Substitutions in a nanobody directed at ribonuclease VapC

The target was ribonuclease VapC from an Alphaproteobacteria bacterium.

Target sequence: MLRACARFRLRHVEGPHGYGRCGRLGSQPSQGAPFLLIDSDVVIGFLRGRAPAREAISKQHPVRISTVTYMEVAQGVRNRQELQLFRWTVRTYGWRILPLTEEIGSRAISYVEEYALSHGMRMGDALVAASAVVSGLGLLTGNVRHYRFLPGLALERYDPAGRSV

Starting nanobody, numbered sequentially along the chain: DVQLQASGGGSVQAGGSLRLSCVASQNIDIDDLMGWYRQVPGSQRERVALISGDRIRYAGSVEGRFTISRDNAKNSIYLQMNNLKPEDSAVYYCRALVDRAYWGQGTQVTVSS

In silico complex, binder last:
Amino acid sequence: MLRACARFRLRHVEGPHGYGRCGRLGSQPSQGAPFLLIDSDVVIGFLRGRAPAREAISKQHPVRISTVTYMEVAQGVRNRQELQLFRWTVRTYGWRILPLTEEIGSRAISYVEEYALSHGMRMGDALVAASAVVSGLGLLTGNVRHYRFLPGLALERYDPAGRSV
Amino acid sequence: DVQLQASGGGSVQAGGSLRLSCVASQNIDIDDLMGWYRQVPGSQRERVALISGDRIRYAGSVEGRFTISRDNAKNSIYLQMNNLKPEDSAVYYCRALVDRAYWGQGTQVTVSS
Repeated sequence: MLRACARFRLRHVEGPHGYGRCGRLGSQPSQGAPFLLIDSDVVIGFLRGRAPAREAISKQHPVRISTVTYMEVAQGVRNRQELQLFRWTVRTYGWRILPLTEEIGSRAISYVEEYALSHGMRMGDALVAASAVVSGLGLLTGNVRHYRFLPGLALERYDPAGRSV
Repeated sequence: DVQLQASGGGSVQAGGSLRLSCVASQNIDIDDLMGWYRQVPGSQRERVALISGDRIRYAGSVEGRFTISRDNAKNSIYLQMNNLKPEDSAVYYCRALVDRAYWGQGTQVTVSS
């Protein structure tokens, strides 16, 4: 856990130069990693020392979570020590908590009206998705099925059972 | 409350260049997500370029032609737009994601054939 947190703060590597490699077969685009909002399952895995969560979070500078995600993590902790670790992590590593704004609320209402009956979309997922879209961020989640039907939401899949070392 | 002032728009012939500037009313953390969006009447705003710390992302349609940069001492970001095309014509907005999203007033870019 502490190793992944420590890696968030050590950045001297040049990133913006030497790109423009469009057209290479099978290669990644020349751009950096996407800017992501981090879902609660990833954060919980990180707090519990799971290697796939640690690796995924280490790529974010800073880590950004929604207010809903903060609350979901706080509800899902096992005990006060885990809650204190979460609070300590957020403060120490400068994690950003995005507030629920009027625009986010309006977008989430639209999502629930459109997708609750058809896809079982729940209020919390609608608010998380709205936070990502309104903020111009993709969403990193293992719960891709909760979100994949939403137009305009970029998803990055977190694999909790990934090939950890 | 953060206010953003965008400037530098104008008219240019295809193949030309423009540089947009956006100044924030207060210090913006280097890790706050800033960027440029554009909008053609009747369409949604689309992302053009984003910057946070040393990480940069561009829309595919502008990669290689546009360059976003940041001057922390001036609380500013810039968009250098080279090899402009008529389809780049739009109102350009700067945006900062701090505690929430803040938008600047738009600046018009018009590219004629």

All structures were predicted, and every binding outcome was computed from them rather than measured.

Variant 1. L50R and R57Q altered CDR2 of the starting design. Leu50 had packed against target Phe35, while Arg57 had rested on target Pro34 and Phe35 and hydrogen-bonded to the Gly32 backbone. Predicted affinity improved, and this variant became the reference. The binder shifted, and its Glu63 lost contact with target Gln31. Arg50 and Gln57 both met Phe35, and hydrogen-bonded to the target backbone at Gly136 and Ala33, respectively. Arginine can pack with its stem while its tip donates hydrogen bonds, which may have suited position 50, although neither substitution was tested alone.

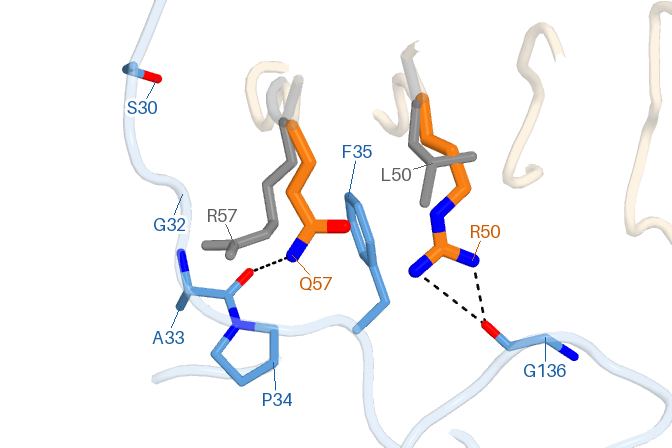
R57Q and L50R near target Ala33, Phe35 and Gly136, with the old binder overlaid on the new pose, old side chains gray, new ones orange and target residues blue. Here and below, any dashes link polar atoms that lie close in one sampled model; a bond that most other predictions lack is treated as absent in the text.

Variant 2. I56N replaced a CDR2 residue that grazed target Gly32, and R95G removed a CDR3 side chain that hydrogen-bonded to the backbone of target Val134 and Ser135. The variant was predicted to be a far weaker binder than the reference. It could not be placed reliably on the target. Glycine has no side chain to reach that backbone, a plausible cause, though Asn56 may have contributed.

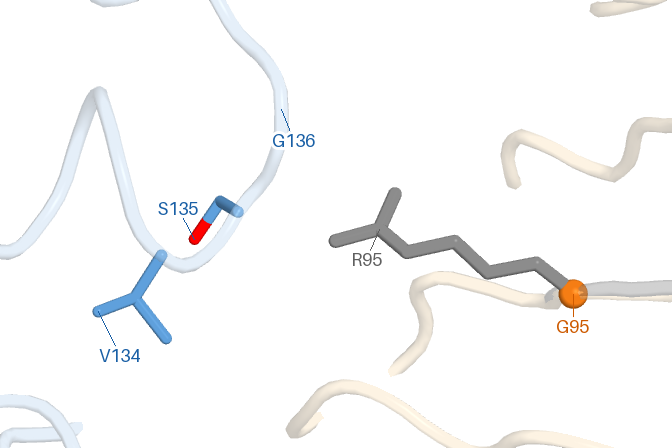
R95G, overlaid on the earlier pose, near target Val134, Ser135 and Gly136.

Variant 3. S52E and Q57A changed CDR2 residues that both lay against target Phe35, with Gln57 also bonded to the target's Ala33 backbone. Predicted affinity rose, and this variant became the reference. In a shifted pose, Glu52 packed against target Phe35 and Pro62 and formed a salt bridge with Arg64. Ala57 gave up the hydrogen bond but still touched Phe35. The new charge pair was a likely source of the gain, although its effect was not isolated.

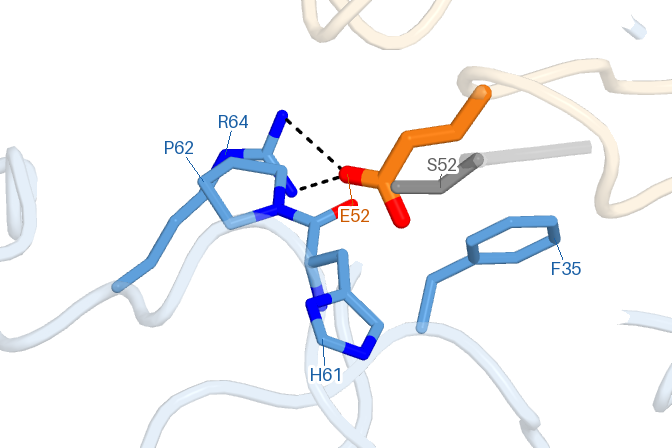
S52E beside target Phe35, Pro62 and Arg64.

Variant 4. I30S in CDR1 and D54W in CDR2 replaced residues with no consistent target contact. Predicted binding moved downward, and the reference was retained. Ser30 stayed off the interface, and Trp54 only brushed target Ala4. These contacts did not explain the decline.

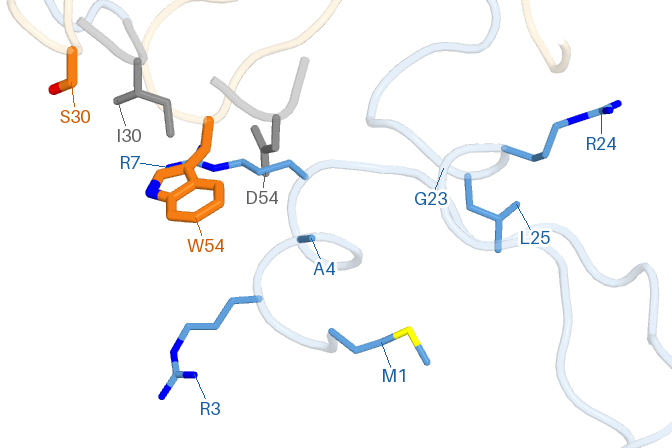
D54W and I30S, with target Met1, Ala4 and Arg24.

Variant 5. D31M replaced a CDR1 residue that lay against target Pro62 and made a backbone hydrogen bond to Arg64. A57R restored arginine where alanine had touched target Phe35. Predicted binding held about level, so neither substitution was carried forward. The pose shifted, with Met31 keeping the aspartate's contacts and adding target His61, and Arg57 hydrogen-bonding to target Gln31 while packing against it and Phe35. The added contacts brought no evident net benefit.

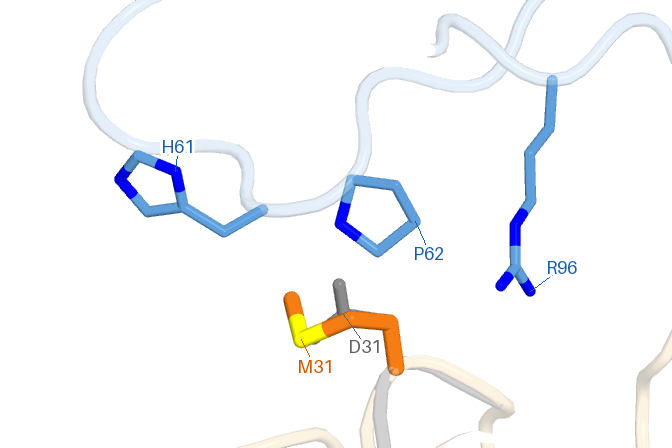
D31M near target His61 and Pro62, with the old binder overlaid on the new pose.

Variant 6. L33F enlarged the CDR1 leucine that packed against target Phe35, and Y58R replaced a CDR2 tyrosine with no steady target contact. Following these substitutions, predicted binding was greatly reduced. No dependable pose emerged. A rigid ring may have fitted poorly in the leucine's space, but an effect of Arg58 could not be excluded.

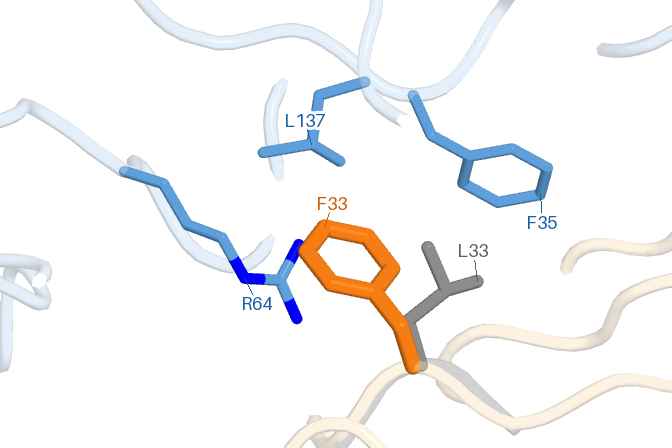
L33F, overlaid on the earlier pose, near target Phe35, Arg64 and Leu137.

Variant 7. L33K put a positive charge in place of the leucine on target Phe35, and D54S changed a residue away from the interface. Predicted affinity declined sharply from the reference. The binder's placement was uncertain. Lysine may have been costly to bury at this nonpolar contact, particularly with target Arg64 nearby.

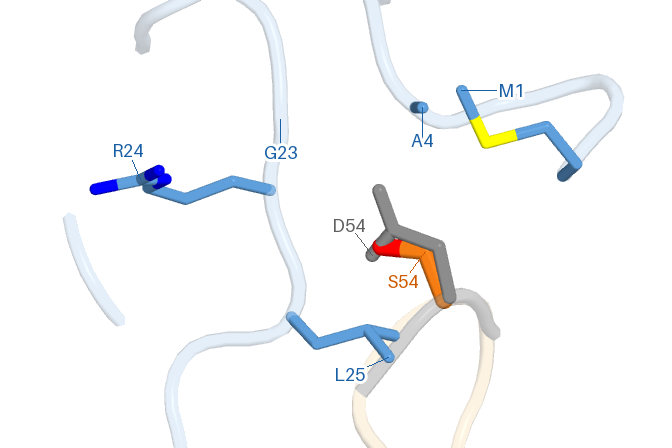
D54S, overlaid on the earlier pose, with target Met1, Ala4 and Arg24.

Variant 8. D32A removed a CDR1 aspartate that formed a salt bridge with target Arg96. R55Y replaced a CDR2 arginine that packed against target Phe35 and hydrogen-bonded to the Pro34 backbone. This variant was modelled as a much weaker binder, without a credible pose. Alanine cannot pair with a charge and tyrosine lacks arginine's flexible reach, so either could have been responsible.

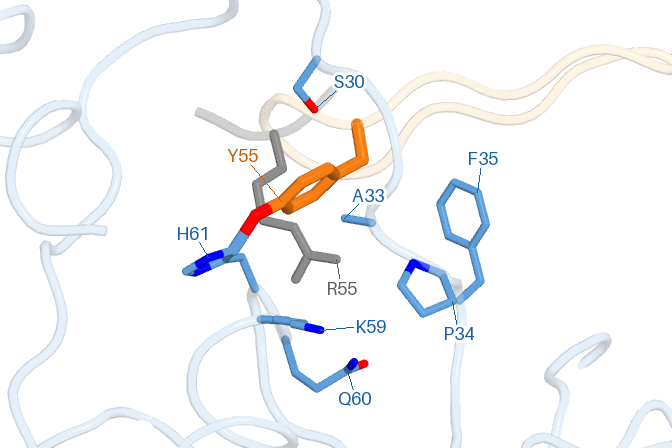
R55Y near target Pro34 and Phe35.

Variant 9. E52Y and R55W introduced aromatic residues around target Phe35. Glu52 had also contacted target Pro62 and paired with Arg64, and Arg55 had bonded to the target's Pro34 backbone. Predicted affinity worsened greatly, and the complex could not be modelled with confidence. The rings probably could not replace the polar interactions of these charged residues.

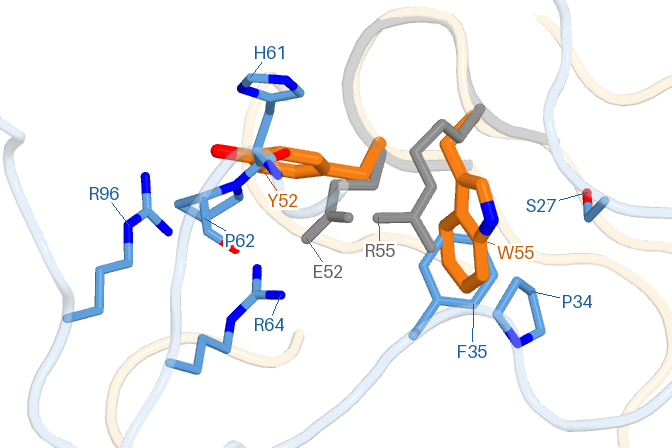
R55W and E52Y, overlaid on the earlier pose, near target Pro34, Phe35, Pro62 and Arg64.

Variant 10. I56G removed a side chain with no regular target contact, while L97F enlarged a CDR3 leucine nestled against target Arg64, Ser135 and Leu137. The predicted direction of binding was steeply downward, and no reliable pose was found. Phenylalanine may have been a poor shape for that site, or glycine may have loosened CDR2.

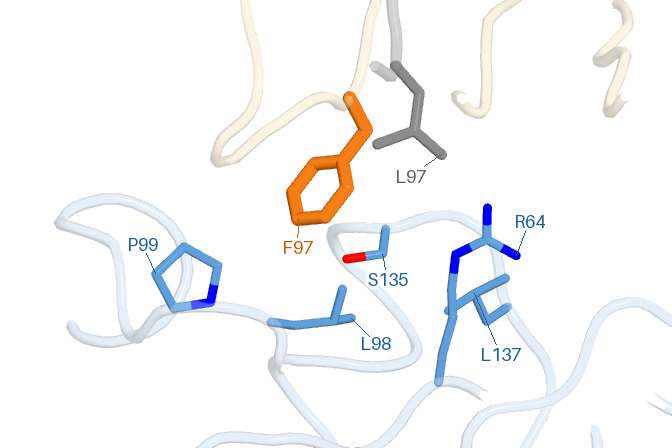
L97F beside target Arg64, Ser135 and Leu137.

Variant 11. L33M and R100K were conservative substitutions of residues touching target Phe35 and Thr101, respectively. Their predicted consequence was far poorer binding. Met33 and Lys100 kept the same partners, so the contacts did not account for the loss. The precise fit of these side chains may have mattered.

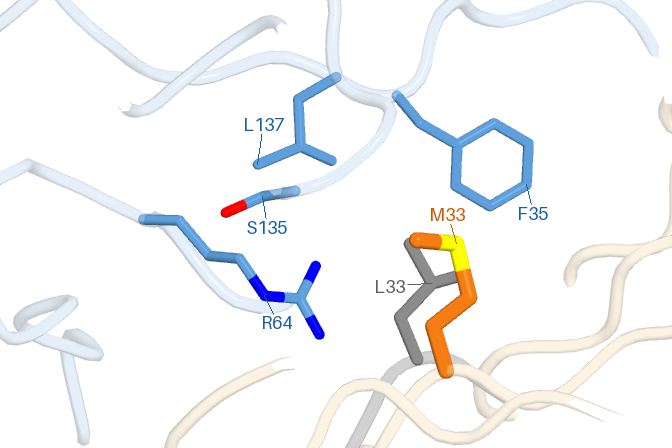
L33M near target Phe35, Arg64 and Leu137.

Variant 12. L33N placed a polar amide where leucine had met target Phe35, and Y58R again replaced the noncontacting tyrosine. After these substitutions, computed binding was much reduced and the pose was uncertain. Asparagine resembles leucine in outline but is costly to remove from water, which may have disfavored it here. The effect of Arg58 again could not be separated.

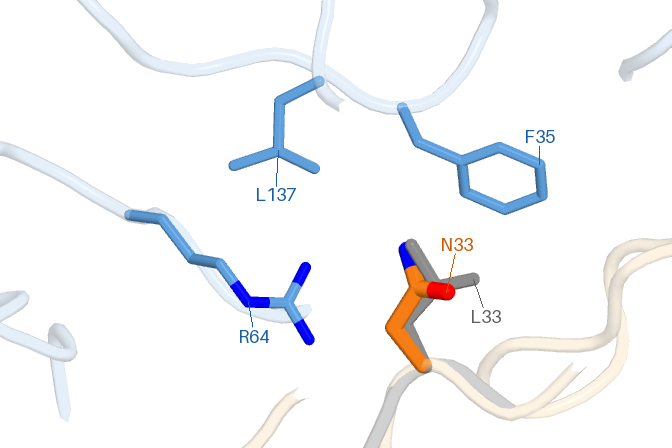
L33N, overlaid on the earlier pose, near target Phe35, Arg64 and Leu137.

Variant 13. I56F changed a residue without steady target contact, and L97M replaced the leucine against target Arg64, Ser135 and Leu137. Predicted affinity fell far below the reference, with no trustworthy pose. Together with variant 10, this suggested that hydrophobicity alone was insufficient at position 97. Both variants also altered Ile56, however, which may have supported the binder's own fold.

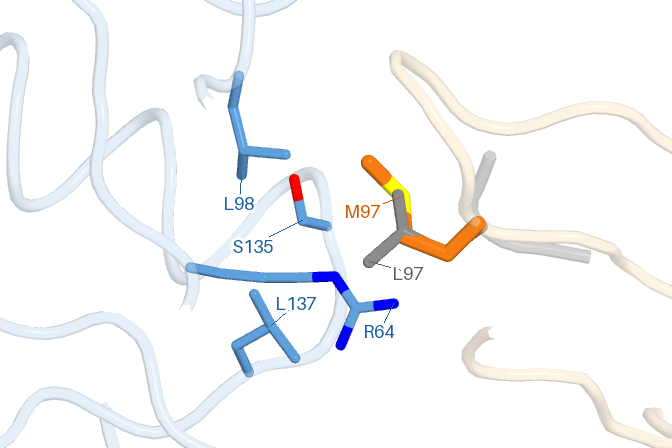
L97M beside target Arg64, Ser135 and Leu137.

Variant 14. I30V shortened a residue off the interface, and R55Y again replaced the arginine that engaged target Pro34 and Phe35. The variant was expected to bind far more weakly. In a shifted pose, Val30 remained off the target, while Tyr55 packed against target Gln31, Pro34 and Phe35 and hydrogen-bonded to Gln31 instead of the Pro34 backbone. Because I30V was mild, the loss of Arg55 was the likelier cause.

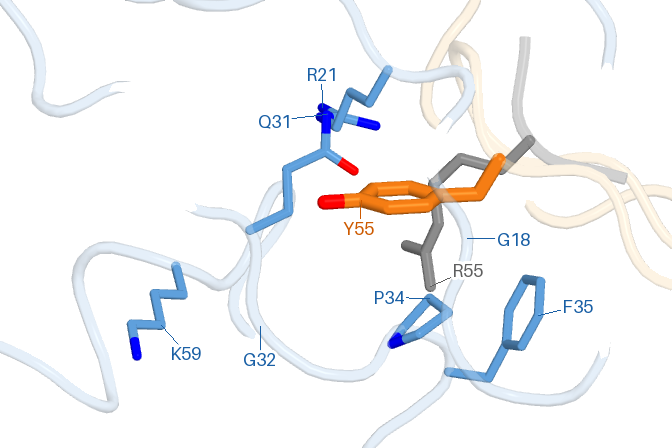
R55Y near target Gln31, Pro34 and Phe35.

Variant 15. D32K reversed a charge that paired with target Arg96, and R95N shortened the side chain bonded to the backbone of target Val134 and Ser135. Computed affinity worsened markedly. Lys32 lay near the like-charged Arg96, and Asn95 scarcely reached Ser135. The binder moved, separating its Asp29 from target Arg96 and its Asp31 from target Pro62 and Arg64. Repulsion and lost anchoring probably outweighed new contacts from binder Tyr37 to target Gly136 and binder Gln44 to target Pro151.

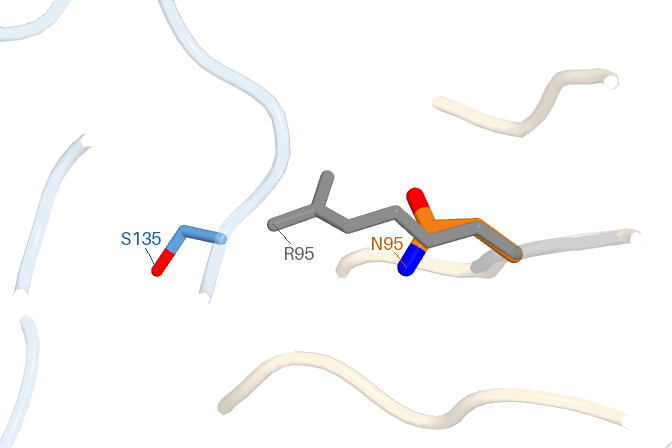
R95N near target Ser135, with the old binder overlaid on the new pose.

Variant 16. L33V trimmed the leucine on target Phe35, and R95Y replaced the arginine bonded to the target backbone at Val134 and Ser135. Predicted binding went sharply downward. Val33 still met Phe35, but Tyr95 only skimmed target Ser135 and Gly136. The pose shifted, breaking the binder's Asp29 salt bridge, its Arg55 hydrogen bond and its Glu52 contact with target Pro62. As in variants 2 and 15, the missing Arg95 hydrogen bonds offered a plausible explanation.

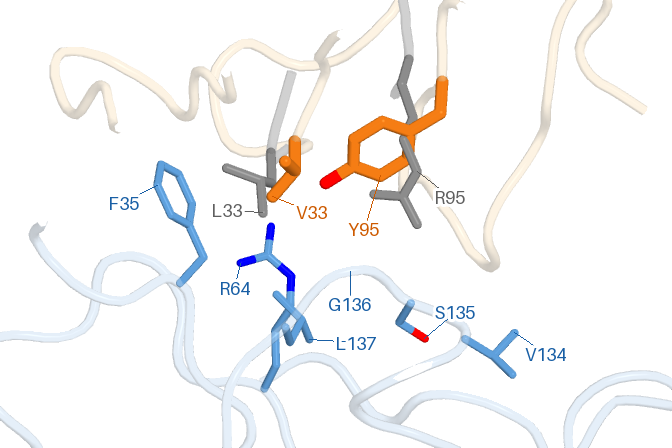
R95Y and L33V near target Phe35, Val134, Ser135 and Gly136.

Variant 17. D31E lengthened the aspartate that contacted target Pro62 and Arg64, and L33E made the residue on target Phe35 acidic. Binding was predicted to worsen severely, and no convincing pose resulted. Since position 31 had accommodated methionine in variant 5, a carboxylate at the nonpolar position 33 was the more probable cause.

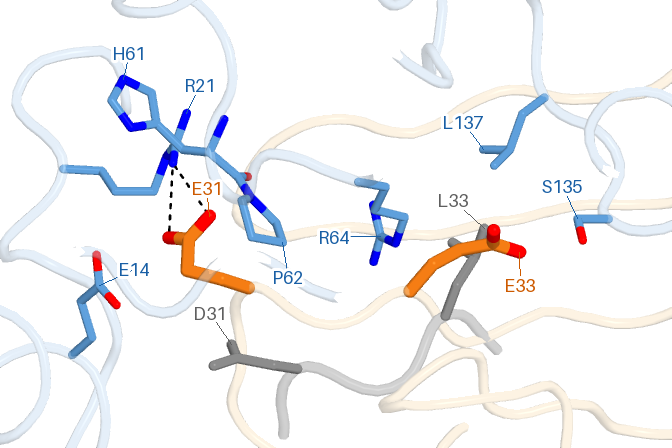
D31E and L33E near target Pro62, Arg64 and Leu137.

Variant 18. D31L replaced the aspartate beside target Pro62 and Arg64, and L97H replaced the leucine against target Arg64, Ser135 and Leu137. Following these substitutions, modelled binding was greatly reduced, and the binder had no well-defined position. Histidine's flat, polar ring may have matched the leucine's site poorly, though Leu31 could also have contributed.

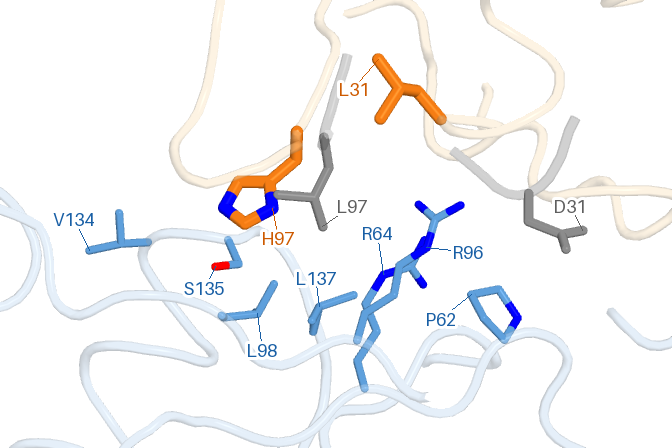
L97H and D31L, overlaid on the earlier pose, near target Pro62, Arg64, Ser135 and Leu137.

The best design overall was variant 3, which differed from the start by L50R, S52E and R57A. It was predicted to bind far better than the starting nanobody, and its interface was modelled with moderate confidence.

Final sequence: DVQLQASGGGSVQAGGSLRLSCVASQNIDIDDLMGWYRQVPGSQRERVARIEGDRIAYAGSVEGRFTISRDNAKNSIYLQMNNLKPEDSAVYYCRALVDRAYWGQGTQVTVSS

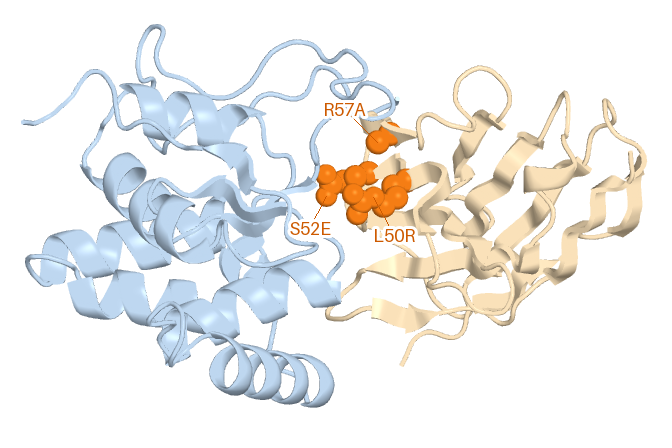
The final complex, with the target pale blue, the binder pale orange and side chains that differ from the start shown as orange spheres.

The predictions favored a binder that surrounded target Phe35 with Leu33, Arg50, Glu52, Arg55 and Ala57, and set Leu97 against target Arg64, Ser135 and Leu137. Acidic side chains suited the target's arginines, with Asp29 and Asp32 pairing with Arg96 and Glu52 with Arg64. Long hydrogen-bond donors suited the exposed target backbone, where Arg47 and Arg50 reached Gly136, Arg55 reached Pro34, and Arg95 reached Val134 and Ser135. Binder Asp31 on target Pro62 and Arg64, and binder Arg100 on target Thr101, completed the interface, while position 57 appeared tolerant of small and long side chains.

The predictions disfavored replacing binder Leu33 or Leu97, even with other hydrophobic residues, as well as placing aromatics at position 55, losing Arg95 or removing the acids at positions 32 and 52. Changes to binder Ile56 and Tyr58 also accompanied large predicted losses despite little target contact. Because all substitutions were made in pairs, these preferences for individual positions remained inferences.